Substitutions in a minibinder directed against RaiA

The target was the bacterial ribosome-associated translation inhibitor RaiA.

Target sequence: MDILIHSDGLVVKEDLRAAIEGKIGRVEQYAPRALRARVYLRKTSAHPSPRQYSVRVLCEVPGKDVSCEQYGEDVLSAVDIVAEKIERLLRKRKTDRLARRTRTARRK

Starting binder sequence: SEKALEEAKYRIMQKKLDELQDSMNDYGVSWSEYEKPAEKLFEIAKRIKSPKELEKELSKEVEKYKKIWKKAHEEKEEEEEEEEEGHHQ

Modelled complex:
């Protein structure tokens, strides 16, 4: 899975990039056919605040893409929360697919 | 007190954005279609200082868009069923 990081208003140095890639890369465990995750980082305020940063992730998977956004006063904390949201949404899709397969098999 | 007020408004805002995003993902709504109502929630938050009133107004707006997106999703399914049945005037 390719991880593309875009930023606005902050510099993404190697340490930060590696940390984001490590956290977002875990998504592949729940979506092994994921093609790409696009991470959009934005600094919304020069001063510390609960919404100083926004992190949006677009996870490109077969079928419908999954997208979530989280505001936070710390970038990596917001990335953790977005990653958890994406995992939840992908897990829900897998459960829904398995439920549909079971119904289809019974109808045979 | 002022910090506590801003934190309360932040929590309410994030909760409502999460609800809107879950609906966006459930009904296959594009990010560009999500952004417009999301911007409206931020505009509402600029006008309202009370966390209680903010939650009420944001909930109303979120429910409005959830219904719009659900209806549009259901209409697509109905149209696909009619086209699959074939003969149509």

All structures and outcomes were predicted computationally and judged at the binding interface, not measured.

The first candidate carried E7S and Y34D. Binder E7 had no stable partner, and Y34 grazed target E69. Relative to the starting design, the predicted interaction was much weaker. No reliable complex emerged; aspartate may have been repelled by E69.

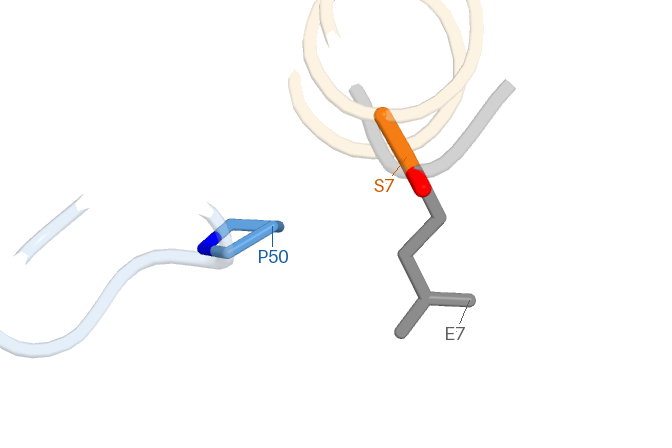
E7S near target P50, with the old side chain gray, the new one orange and target residues blue. These views use one predicted model apiece and draw its polar contacts as dashes; the description keeps to bonds found in a majority of the models.

Y10L, Q21V and F42Y came next. Binder Y10 lay against target P50 and R51, Q21 against C68 and E69, and F42 against R51 and Y71. Modelled engagement waned sharply. The binder's placement was uncertain, but neither leucine nor valine could replace the side-chain hydrogen bonds that Y10 and Q21 had made to the target backbone.

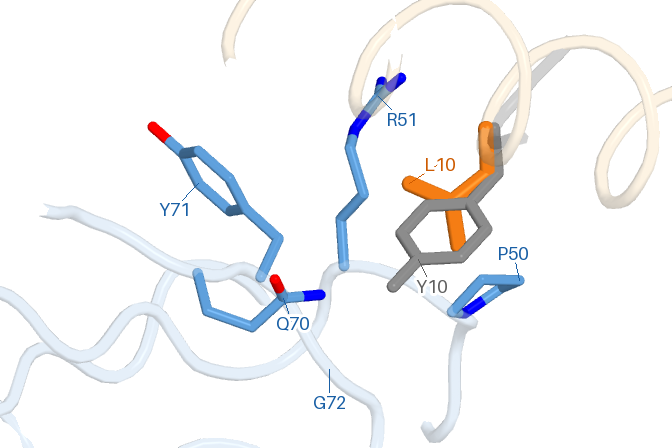
Y10L overlaid on the earlier pose, with target P50, R51 and Y71.

Y10R and D26P replaced the same tyrosine and an aspartate salt-bridged to target K92. Predicted binding appeared greatly diminished. No dependable pose resulted; arginine may have repelled target R51, and proline may have distorted the binder's first helix.

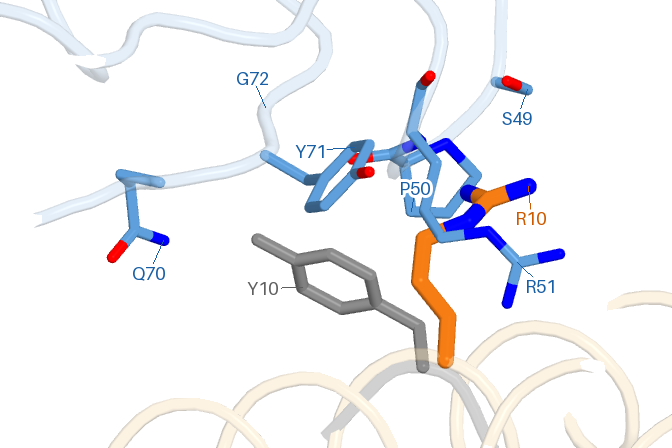
Y10R overlaid on the earlier pose, with target P50, R51 and Y71.

Q21D and D26V altered the residues bonded to the target E69 backbone and to K92. The computed interaction became much weaker. Contacts could not be assigned, though the shorter, charged aspartate plausibly suited the surroundings of E69 poorly.

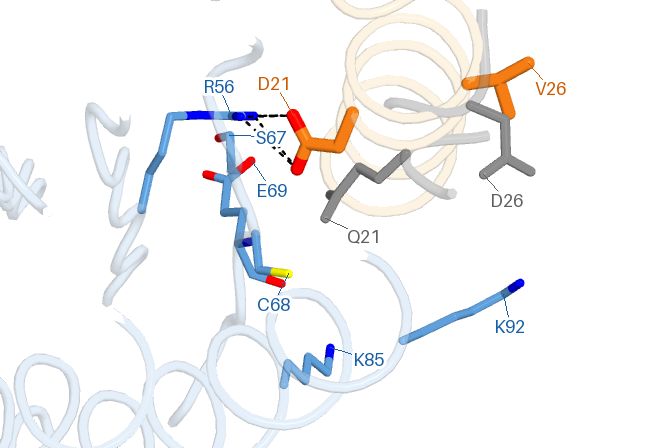
Q21D and D26V with target C68, E69 and K92.

E7H, A38R and Q89H changed three residues that lacked stable target contacts. Predicted engagement intensified, and this candidate became the parent sequence for subsequent substitutions. Binder H7 rested on target P50 and R38 formed a salt bridge from the second helix to target E69, while H89 remained free. Binder E6 also reached P50, and Q14 hydrogen-bonded to target Q70. The broader interface probably helped, although no single substitution could be credited.

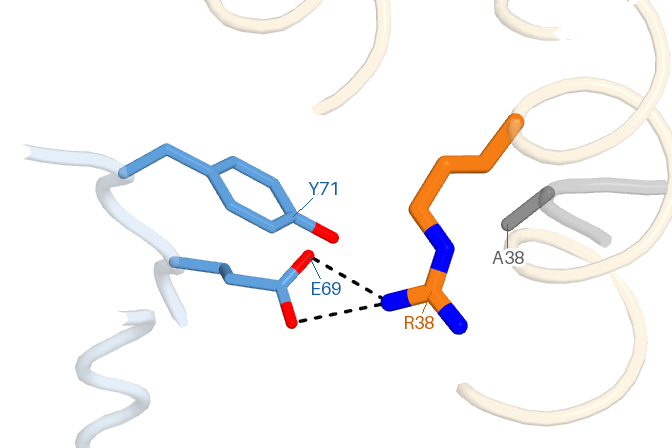
A38R with target E69 and Y71.

Y10K and E77S replaced the tyrosine contacting target P50, R51, Q70 and Y71 and a third-helix glutamate grazing target R100. Modelled binding appeared diminished. Neither new residue held a contact, the binder shifted, and its E6 and H7 left P50. Lysine was probably unwelcome beside the positive R51.

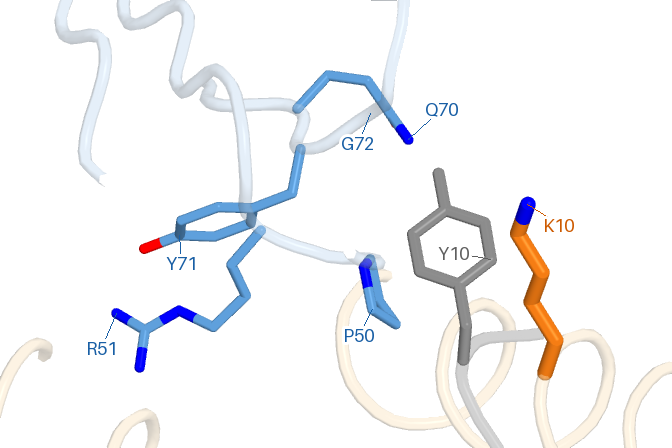
Y10K with target P50, R51 and Y71.

E6R, D26L and F42Y affected contacts with target P50, K92 and the R51 and Y71 pair, respectively. Relative to the parent sequence, the predicted interaction was much weaker. Binder R6 lost contact and L26 only brushed K92. Y42 gained a hydrogen bond to Y71, but binder L17 left that ring and Y10 lost its bond to target Q70, suggesting disturbed packing nearby.

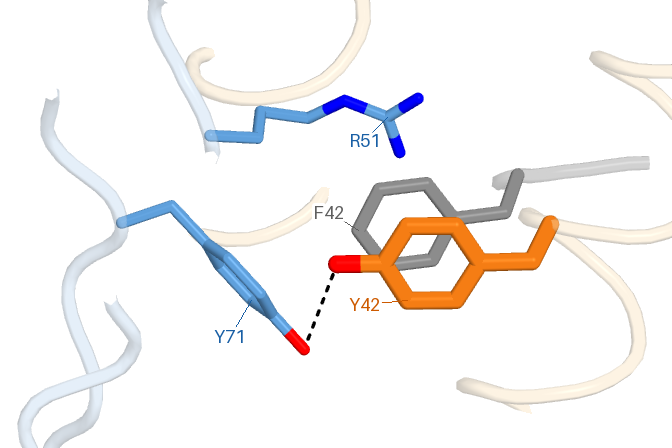
F42Y with target R51 and Y71.

The next candidate combined Q14H, D18H and E81R. Binder Q14 had bonded to target Q70 and the Y71 backbone, while D18 and E81 paired with target K85 and R107. Computed engagement waned markedly. Both histidines hydrogen-bonded to Q70, but this apparently could not offset losing the Y71 bond, both salt bridges and some packing around target P50 and R51.

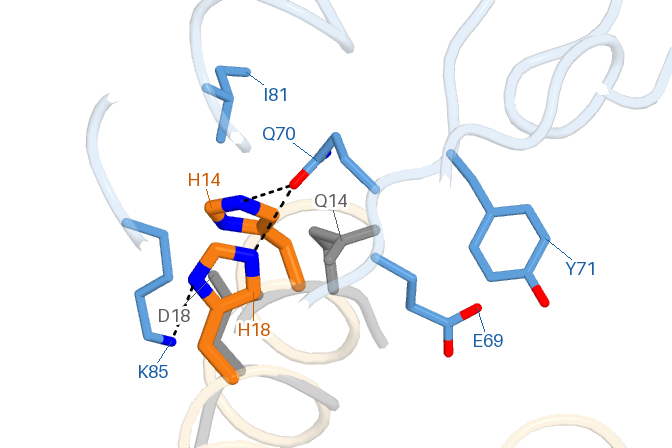
Q14H and D18H with target Q70, Y71 and K85.

H7I, R38F and F42M replaced the partners of target P50, of E69, and of R51 and Y71. Predicted binding appeared greatly diminished. Binder I7 made no lasting contact, F38 lay against Y71, and M42 retained only R51. The new nonpolar contact seemed a poor exchange for the lost salt bridge and packing.

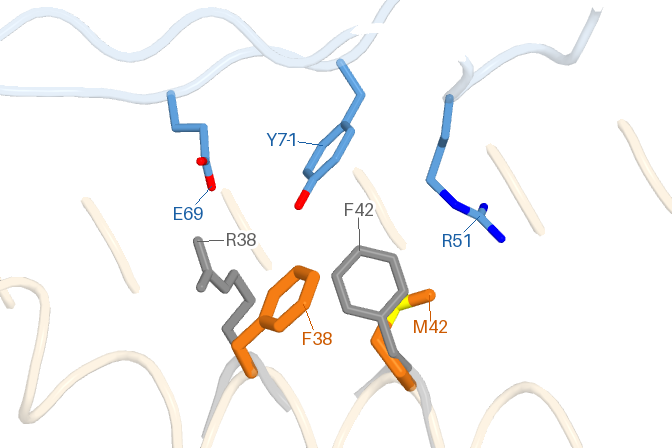
R38F and F42M with target R51, E69 and Y71.

Y10M and E43K changed the tyrosine hydrogen-bonded to target Q70 and the Y71 backbone, and a glutamate without a target partner. The modelled interaction was stronger, and this candidate became the parent sequence. Binder M10 gave up those bonds but kept the packing against target P50, R51 and Y71, while K43 stayed free. Binder Q14 gained a bond to the target E69 backbone, and N25 reached target V66. Flexible methionine may have let the helix settle more favorably.

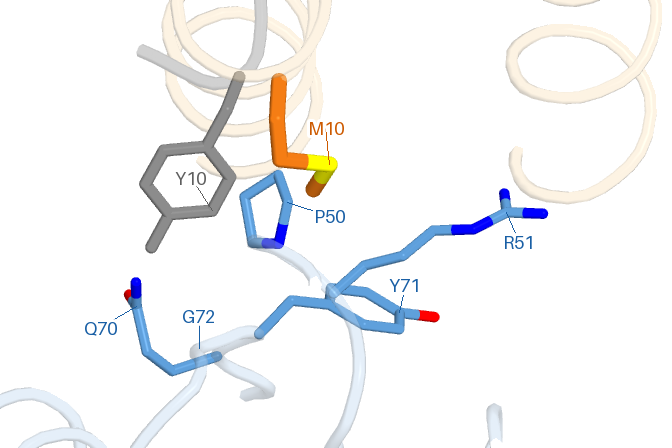
Y10M with target P50, R51, Q70 and Y71.

M10Y and E85G restored tyrosine against target P50, R51 and Y71 and replaced a noncontacting glutamate. Predicted engagement waned. Tyrosine recovered its hydrogen bonds, but the new contacts of binder Q14 and N25 disappeared. Because K43 remained, this pointed to methionine as the source of the preceding gain, although E85G may also have mattered.

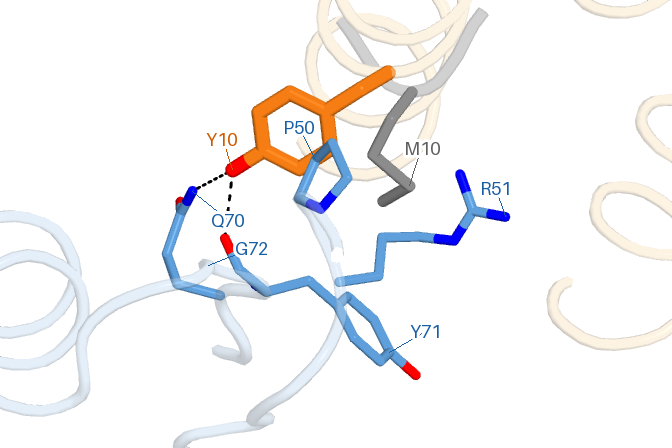
M10Y with target P50, R51, Q70 and Y71.

E6W, D22I and M24S altered residues touching target P50, R88 and S67, respectively. Computed binding appeared greatly diminished. Binder W6 stayed on P50, whereas I22 and S24 lost their partners. Removal of the R88 salt bridge and the S67 packing was the likely cost.

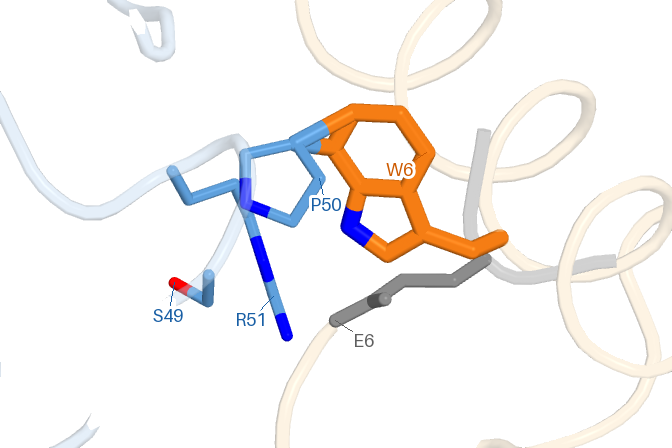
E6W with target S49, P50 and R51.

D22W and N25L replaced the aspartate paired with target R88 and an asparagine that touched target V66 and L89 and bonded to the S67 backbone. The predicted interaction was much weaker. The binder moved, with W22 against R88, L25 against L89 alone, and M24 away from S67. Nonpolar packing apparently could not stand in for the two polar anchors.

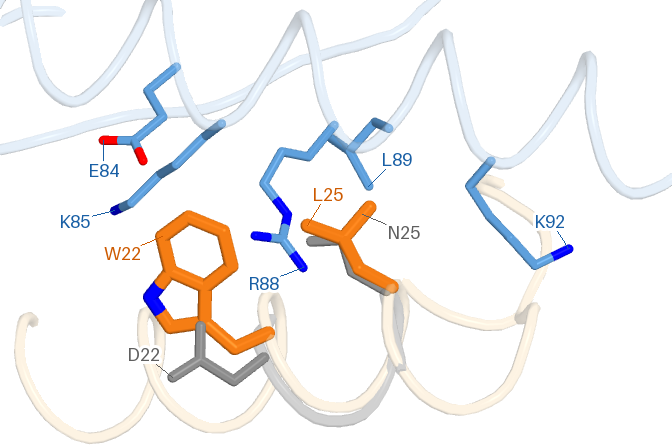
N25L and D22W with target R88 and L89, the earlier binder overlaid on the new pose.

D26S and E81D changed the partner of target K92 and a glutamate grazing target R107. Modelled engagement persisted essentially unchanged. Binder S26 scarcely reached K92, while D81 formed a salt bridge with R107. Either the K92 bridge was dispensable or the new one compensated. The parent sequence was retained.

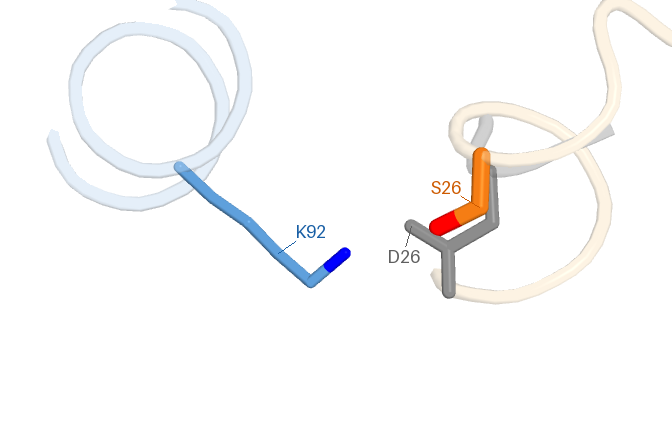
D26S with target K92.

Q14Y, Q21I and D26N replaced both glutamines bonded to the target backbone at E69 and Y71, along with the partner of K92. Predicted binding appeared greatly diminished. No trustworthy arrangement was found, possibly because the glutamines had aligned the helix along the target strand.

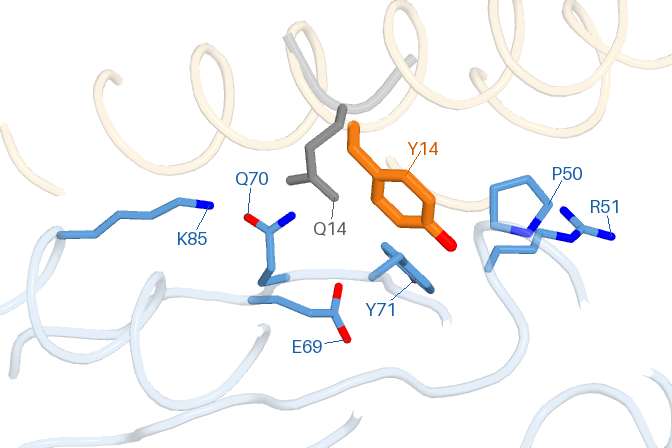
Q14Y overlaid on the earlier pose, with target E69, Q70 and Y71.

E6L, W31Y and H73Q followed. Binder E6 had touched target P50, W31 had covered R56, S67 and E69, and H73 had brushed K64. The computed interaction was weaker. L6 and Q73 kept similar contacts, while Y31 hydrogen-bonded to E69 but packed only against R56. The smaller ring probably covered this surface less well.

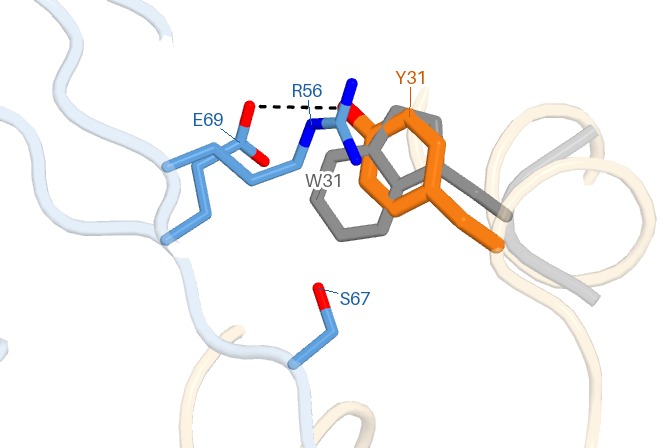
W31Y with target R56, S67 and E69.

D26Y and F42L altered the partner of target K92 and the ring against target R51 and Y71. Predicted engagement waned. Binder Y26 lay along K92 without a salt bridge, and L42 hardly reached either partner, suggesting that leucine underfilled the site.

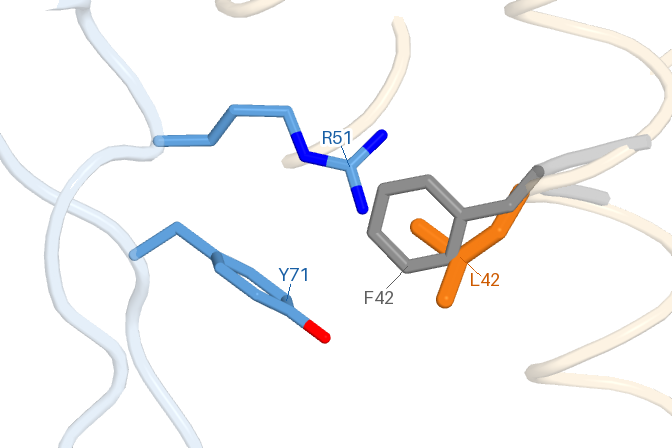
F42L with target R51 and Y71.

Q14E and Y34R changed the glutamine bonded to the backbone of target E69 and Y71, and the tyrosine grazing E69. Modelled binding appeared greatly diminished. The pose was unreliable, but glutamate lacks glutamine's hydrogen-bond donor, which may have contributed.

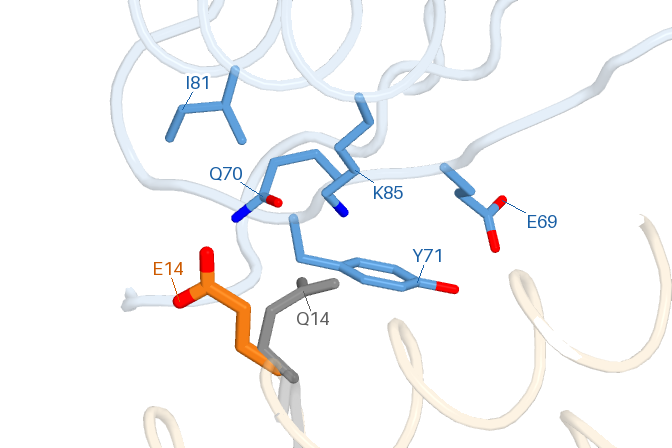
Q14E overlaid on the earlier pose, with target E69, Q70 and Y71.

Q14M, Y34W and R38P replaced those same residues and the arginine paired with target E69. The predicted interaction was much weaker. New contacts could not be established; lost polar bonds and a proline within the second helix were both plausible causes.

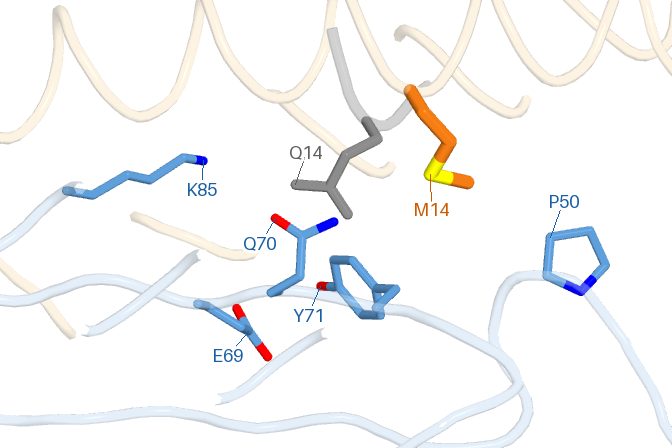
Q14M with target E69, Q70 and Y71.

The best design carried E7H, Y10M, A38R, E43K and Q89H. Its interface was modelled with confidence, and its predicted binding was far better than that of the starting design.

Final binder sequence: SEKALEHAKMRIMQKKLDELQDSMNDYGVSWSEYEKPREKLFKIAKRIKSPKELEKELSKEVEKYKKIWKKAHEEKEEEEEEEEEGHHH

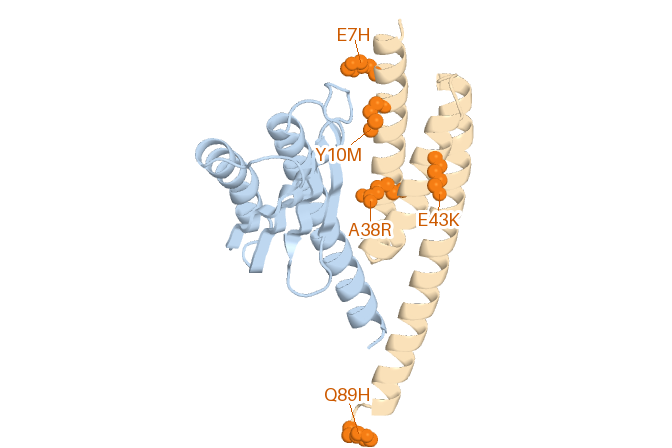
The final complex, with the target pale blue, the binder pale orange and side chains differing from the start as orange spheres.

Overall, the predictions favored a first helix laid along target V66 to Y71, with amide side chains at binder Q14, Q21 and N25 bonding to the strand's backbone and nonpolar L17 and M24 packing alongside. They favored acidic D18 and D22 opposite target K85 and R88, with less evidence that D26 was needed. Near target P50, the preferred binder had H7 and a flexible, uncharged M10. On the second helix, it had large aromatic residues at W31 and F42 and a positive R38 facing target E69. Candidates fared worse when they put positive charge at position 10, replaced the amides or the acids at 18 and 22, shrank the aromatics at 31 and 42, or placed proline in a helix. Since every candidate combined substitutions, these preferences for individual positions remained inferences.